Scientist: The target is a DUF3856 domain-containing protein from Candidatus Termiticorpusculum sp., possibly just one domain of it: MNTAQILSEMQQALRDAEALFHSGDYTGSAECYTHALTLSASLPNDTPFDRSRFEASCQAGLSAVFGRLDKPFESFAAANKALVFYEANGEQYPADIGRWLMAIVNQGTALAAFHCFDDAHAAFRRAKELFISKGLDTPQNKTWLTMVEGNITTLSAHLAKEGGS

The starting design is a 73-residue minibinder: MDEELKEAYDKIMEEGDLRSLYYLYLQVFKAIIKEMAEIEDGDEESEEDLEELKEMFEEIEEKIEEFREEEEQ

Here is the predicted structure of the unmutated complex.
Amino acid sequence: MNTAQILSEMQQALRDAEALFHSGDYTGSAECYTHALTLSASLPNDTPFDRSRFEASCQAGLSAVFGRLDKPFESFAAANKALVFYEANGEQYPADIGRWLMAIVNQGTALAAFHCFDDAHAAFRRAKELFISKGLDTPQNKTWLTMVEGNITTLSAHLAKEGGS
Amino acid sequence: MDEELKEAYDKIMEEGDLRSLYYLYLQVFKAIIKEMAEIEDGDEESEEDLEELKEMFEEIEEKIEEFREEEEQ
Repeated sequence: MNTAQILSEMQQALRDAEALFHSGDYTGSAECYTHALTLSASLPNDTPFDRSRFEASCQAGLSAVFGRLDKPFESFAAANKALVFYEANGEQYPADIGRWLMAIVNQGTALAAFHCFDDAHAAFRRAKELFISKGLDTPQNKTWLTMVEGNITTLSAHLAKEGGS
Repeated sequence: MDEELKEAYDKIMEEGDLRSLYYLYLQVFKAIIKEMAEIEDGDEESEEDLEELKEMFEEIEEKIEEFREEEEQ
């Protein structure tokens, strides 16, 4: 397979992974994200494409997929890999803000599953701050923002109980 | 690099359980983000620290994978 075919297939695999996720086929979605990452890794290092950005997109997606598969360790690892990219570069790529937020939220969700409540709380507060700073506290995003705020409330209650004990 | 982080890394890589490895992974992630910000501000010494932290990040991930493979047996 030549470079142009690999580039086309990895972009298609990313789209297929997203479609499978939204249809509820999380195992198939994980396979497609993993396939996209494998194709990206197979390209020569001097290939003119944004490998780091592409791979961060796949990892952000995998963080959500593994969350739905009840695999919080895998979700956490994928979220962290995506966030290494987004925390350094996300301001340059406004089109990726949804994936950046998704990675933060999934990091926080995994941390809560590990009972790392302080760090989970901080992650959800960071997601809320990013929502607001990017002007994304809109009716279209209400479900996301409500979920983020609900997690902050729940985690605040956990932390108050630990401090009160 | 933070000396307390290096000590925690050495101890957890030798003795840690899966939960402590994931916590260490988070701490190394935070250190990576800090070093990248310092490099952006022109601190050249941070580049060596960043490379070491990235190596630690990969090693922790490999260690976690080893634990998960053992649990599947």

How does it sit?

Colleague: Its second and third helices lie against a mostly helical surface. On helix 2, Leu18, Arg19, Tyr22, Tyr25 and Leu26 gather around the target's Phe73, Phe76 and Phe114, while Phe29, Ile33 and Met36 cover the target's stretch from Leu83 to Ala88. The binder's Lys30, Glu61 and Arg68 form salt bridges with the target's Asp119, Lys81 and Glu74, respectively. All structures and binding effects here are a model's predictions, plausible perhaps, but not measured.

Scientist: What happens if the binder's Tyr22 goes to Trp?

Colleague: Computed binding goes down. Tyrosine rests against the target's Phe73, Phe76 and Phe114. With tryptophan the model cannot place the binder reliably, so crowding by the larger ring is only a guess.

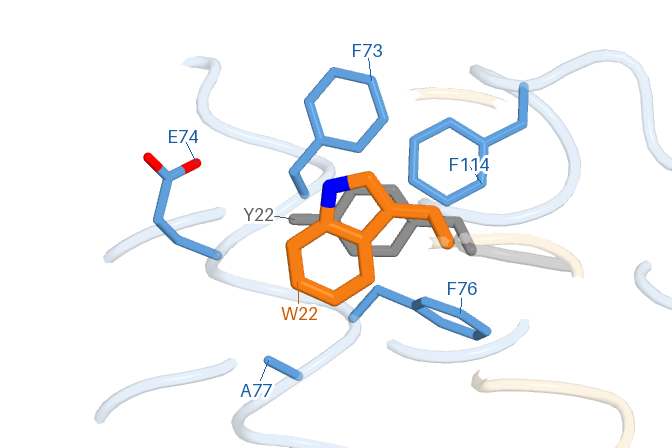
Tyr22 to Trp near the target's Phe73, Phe76 and Phe114, with the old side chain gray, the new one orange and target residues blue. Each close-up shows one of several predicted models, with close polar atoms joined by dashes; some don't hold up in repeat predictions, and the text doesn't count them.

Scientist: And Leu26 to Val?

Colleague: That variant takes computed binding down. Leucine touches the target's Phe76, Leu111 and Asp119. The shorter valine may not reach them, though the prediction is too uncertain to show its contacts.

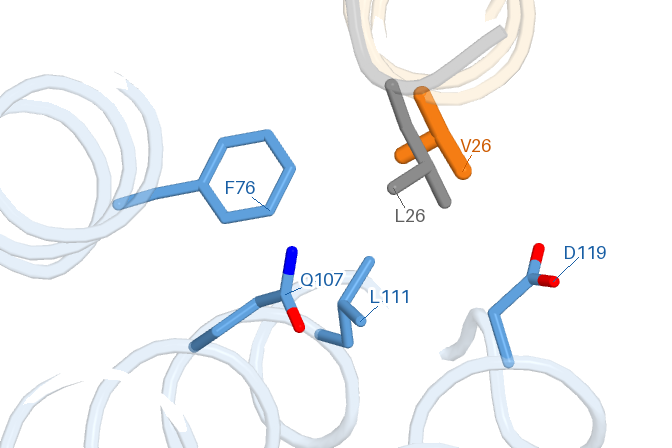
Leu26 to Val near the target's Phe76, Leu111 and Asp119.

Scientist: What about Tyr22 to Val?

Colleague: Computed binding goes up, and this becomes the working design. Valine keeps all three of the target's phenylalanines, and farther along the helix, the binder's Met36 gains the target's Val84. A compact hydrophobic group may let the helix settle more snugly.

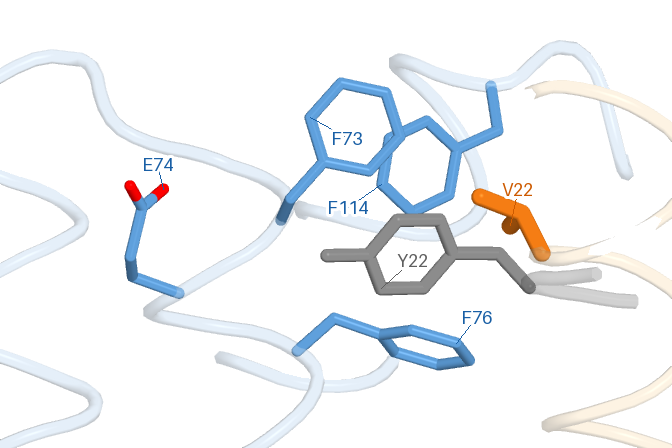
Tyr22 to Val beside the target's Phe73, Phe76 and Phe114.

Scientist: With Val22 in place, how does Leu26 to Ile fare?

Colleague: Down goes computed binding, with no dependable arrangement to replace leucine's contacts with the target's Phe76, Leu111 and Asp119. Isoleucine matches leucine in size but, like valine, branches next to the backbone, which may be awkward here.

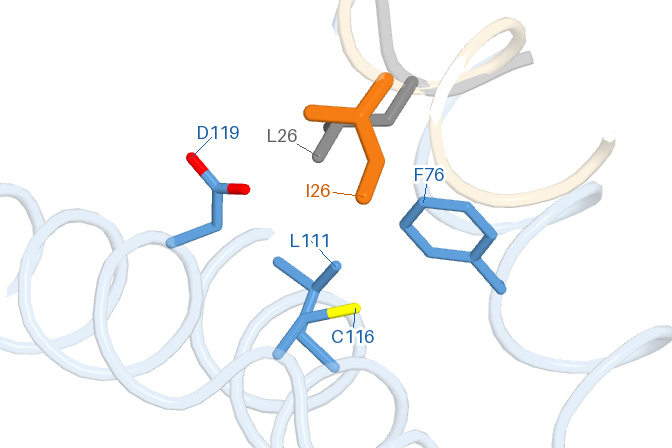
Leu26 to Ile near the target's Phe76, Leu111 and Asp119.

Scientist: On helix 3, what does Glu61 to Arg do?

Colleague: It sends computed binding down. Glutamate touches the target's Ala77 and pairs with its Lys81. Arginine would bring two positive charges together, a likely explanation, although the model settles on no clear binding position.

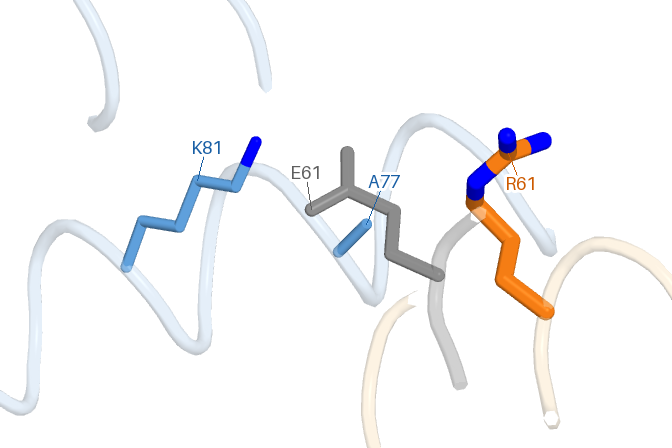
Glu61 to Arg near the target's Ala77 and Lys81.

Scientist: And Tyr25 to Phe?

Colleague: Computed binding goes up sharply, so Phe25 joins the working design. Both rings lie against the target's Phe76 and Ala77, so the contacts alone don't explain the gain. The mutation removes only a hydroxyl, which may be costly to bury without a good hydrogen-bond partner.

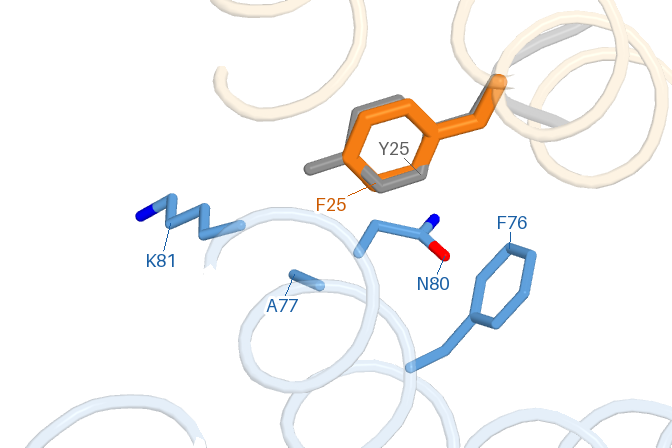
Tyr25 to Phe beside the target's Phe76 and Ala77.

Scientist: How about Val22 to Met?

Colleague: Computed binding goes down a long way. Methionine meets the same Phe73, Phe76 and Phe114 on the target as valine. Perhaps its long, flexible chain fits less neatly among those rings.

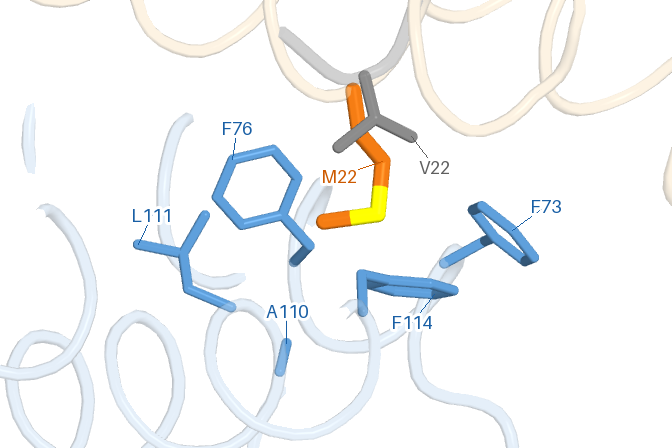
Val22 to Met among the target's Phe73, Phe76 and Phe114.

Scientist: What comes of Arg68 to Leu?

Colleague: With that mutation, computed binding goes down. Leucine still touches the target's Phe73 and Glu74, but cannot form arginine's salt bridge with Glu74. The binder's Ile64 also loses the target's Phe73, and its Glu61 shifts its packing from the target's Ala77 to Lys81. The charge pair probably helps seat helix 3.

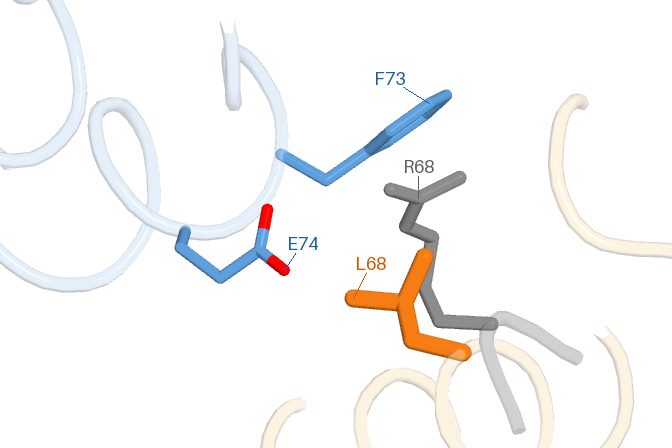
Arg68 to Leu beside the target's Phe73 and Glu74.

Scientist: And Val22 to Leu?

Colleague: Computed binding goes down. Leucine retains the target's three phenylalanines, but the binder's Glu61 loses the target's Ala77. Tyrosine, methionine and leucine all reach the same partners as valine yet fare worse, suggesting that space here is limited.

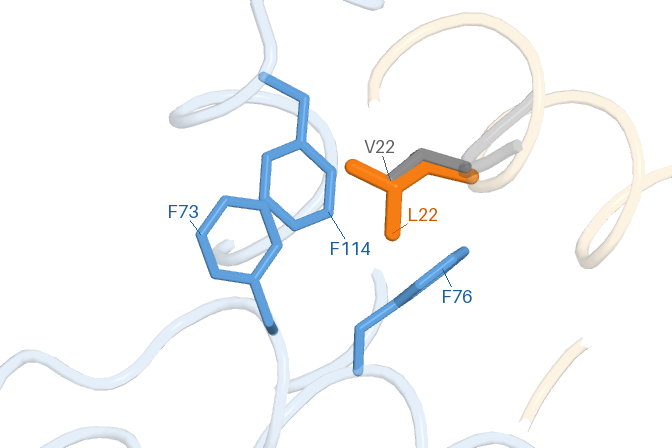
Val22 to Leu among the target's Phe73, Phe76 and Phe114.

Scientist: What does Leu26 to Tyr give?

Colleague: Here computed binding goes up, and the working design takes on Tyr26. It keeps the target's Phe76, Leu111 and Asp119 and adds Gln107, although the binder's Lys30 loses its salt bridge to Asp119. A long ring with a polar tip plausibly suits this partly greasy, partly polar patch, with reach that valine and isoleucine lack.

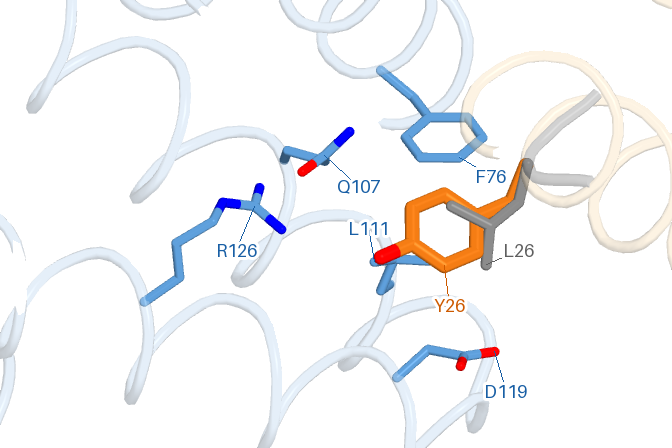
Leu26 to Tyr beside the target's Phe76, Gln107, Leu111 and Asp119.

Scientist: Farther along helix 2, what about Ile33 to Val?

Colleague: Computed binding holds about steady, so Ile33 stays. Either side chain touches the target's Glu87, and isoleucine's extra carbon seems to add little.

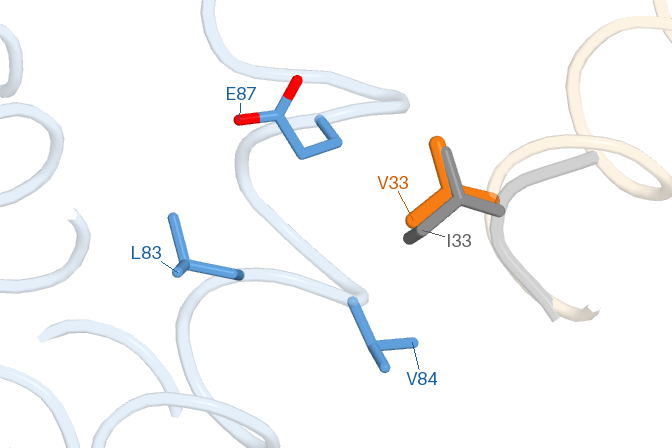
Ile33 to Val near the target's Val84 and Glu87.

Scientist: And Phe29 to Met?

Colleague: Computed binding goes down steeply. Phenylalanine spans the target's Asn80, Leu83 and Val84, whereas methionine keeps only Asn80. Losing both hydrophobic partners is the likely cost of giving up a broad, flat ring.

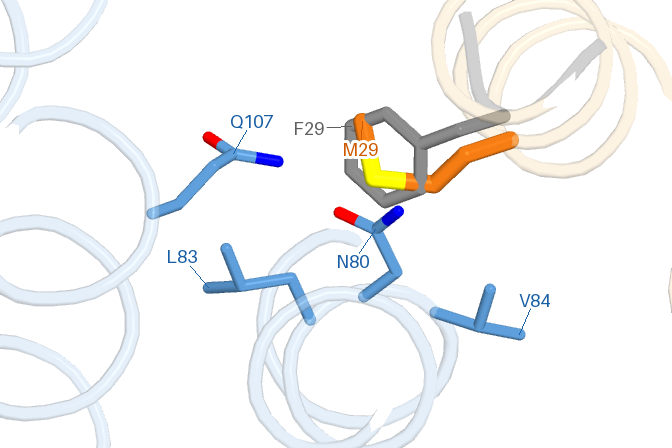
Phe29 to Met beside the target's Asn80, Leu83 and Val84.

Scientist: How does Leu18 to Arg turn out?

Colleague: Computed binding goes down, despite added contacts. Arginine keeps the target's Phe73 and adds Phe114, while the binder's Arg19 now touches the target's His115 and hydrogen-bonds to its backbone. Those gains don't explain the outcome; possibly a charge suits this hydrophobic spot less well than leucine does.

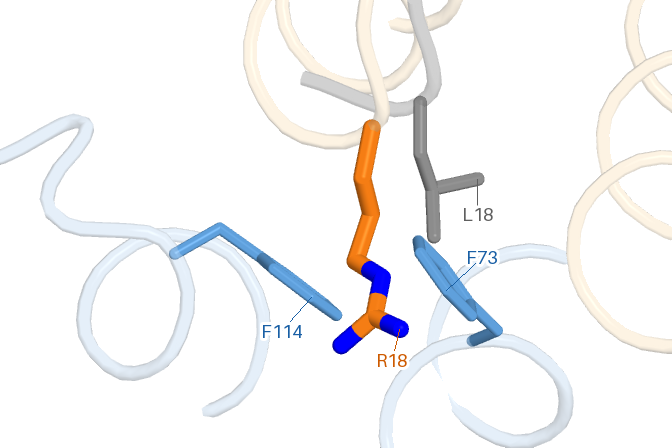
Leu18 to Arg beside the target's Phe73 and Phe114.

Scientist: On helix 1, what about Glu4 to Lys?

Colleague: Computed binding is essentially unchanged, and Glu4 remains. Neither residue has a lasting contact with the target. The binder's Arg19 loses its hydrogen bond to the backbone of the target's Phe114, at no evident cost.

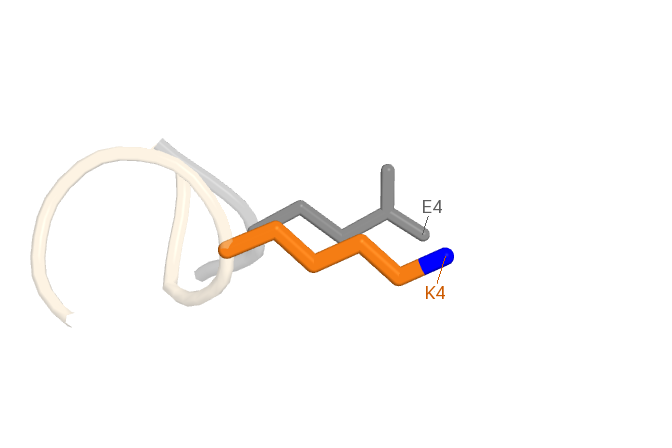
Glu4 to Lys, with no target residue close enough to draw.

Scientist: And Glu40 to Ala?

Colleague: It leaves computed binding about level, and the working design keeps Glu40. This helix 2 position has no consistent target partner before or after, so removing its charge presumably costs the interface little.

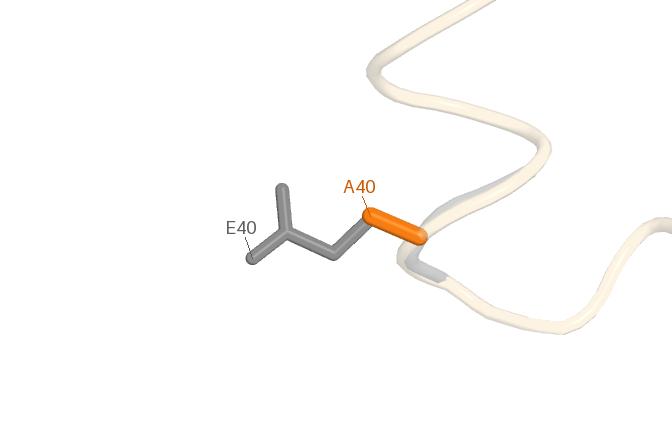
Glu40 to Ala, with no target residue near enough to show.

Scientist: What does Phe29 to Tyr do?

Colleague: Computed binding stays much the same, so Phe29 is retained. Tyrosine preserves the target's Asn80, Leu83 and Val84 and adds Gln107. Set beside the methionine variant, this suggests that the ring matters and the hydroxyl is merely tolerated.

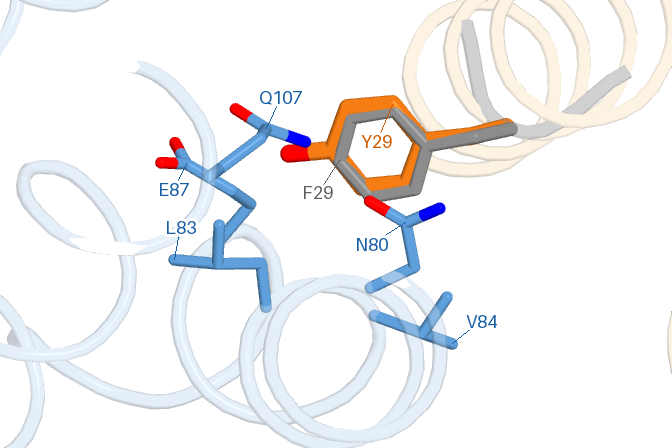
Phe29 to Tyr beside the target's Asn80, Leu83, Val84 and Gln107.

Scientist: Which design comes out best overall?

Colleague: The one combining Tyr22 to Val, Tyr25 to Phe and Leu26 to Tyr. Its computed binding is far above that of the start, and its interface is confidently predicted: MDEELKEAYDKIMEEGDLRSLVYLFYQVFKAIIKEMAEIEDGDEESEEDLEELKEMFEEIEEKIEEFREEEEQ

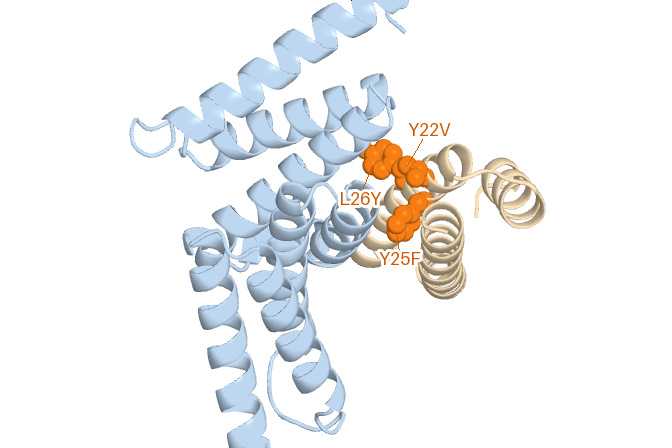
The final complex, with the target pale blue, the binder pale orange and the side chains that differ from the start as orange spheres.

Scientist: So what does this target want from a binder?

Colleague: The predictions favor a helix with hydrophobic side chains matched in shape to each site. That means a compact valine at binder position 22 among the target's Phe73, Phe76 and Phe114, and phenylalanine at 25 against its Phe76 and Ala77. They also favor tyrosine at 26, reaching the target's Gln107 and Asp119, and an aromatic ring at 29 over its Leu83 and Val84. On helix 3, they favor keeping Glu61 and Arg68 opposite the target's Lys81 and Glu74.

In the binder, they argue against larger side chains at 22, a hydroxyl at 25, valine or isoleucine at 26, methionine at 29, and arginine at 18 or 61. Positions 4, 33 and 40 tolerate the mutations tried. Extra contacts alone are no guarantee of better predicted binding.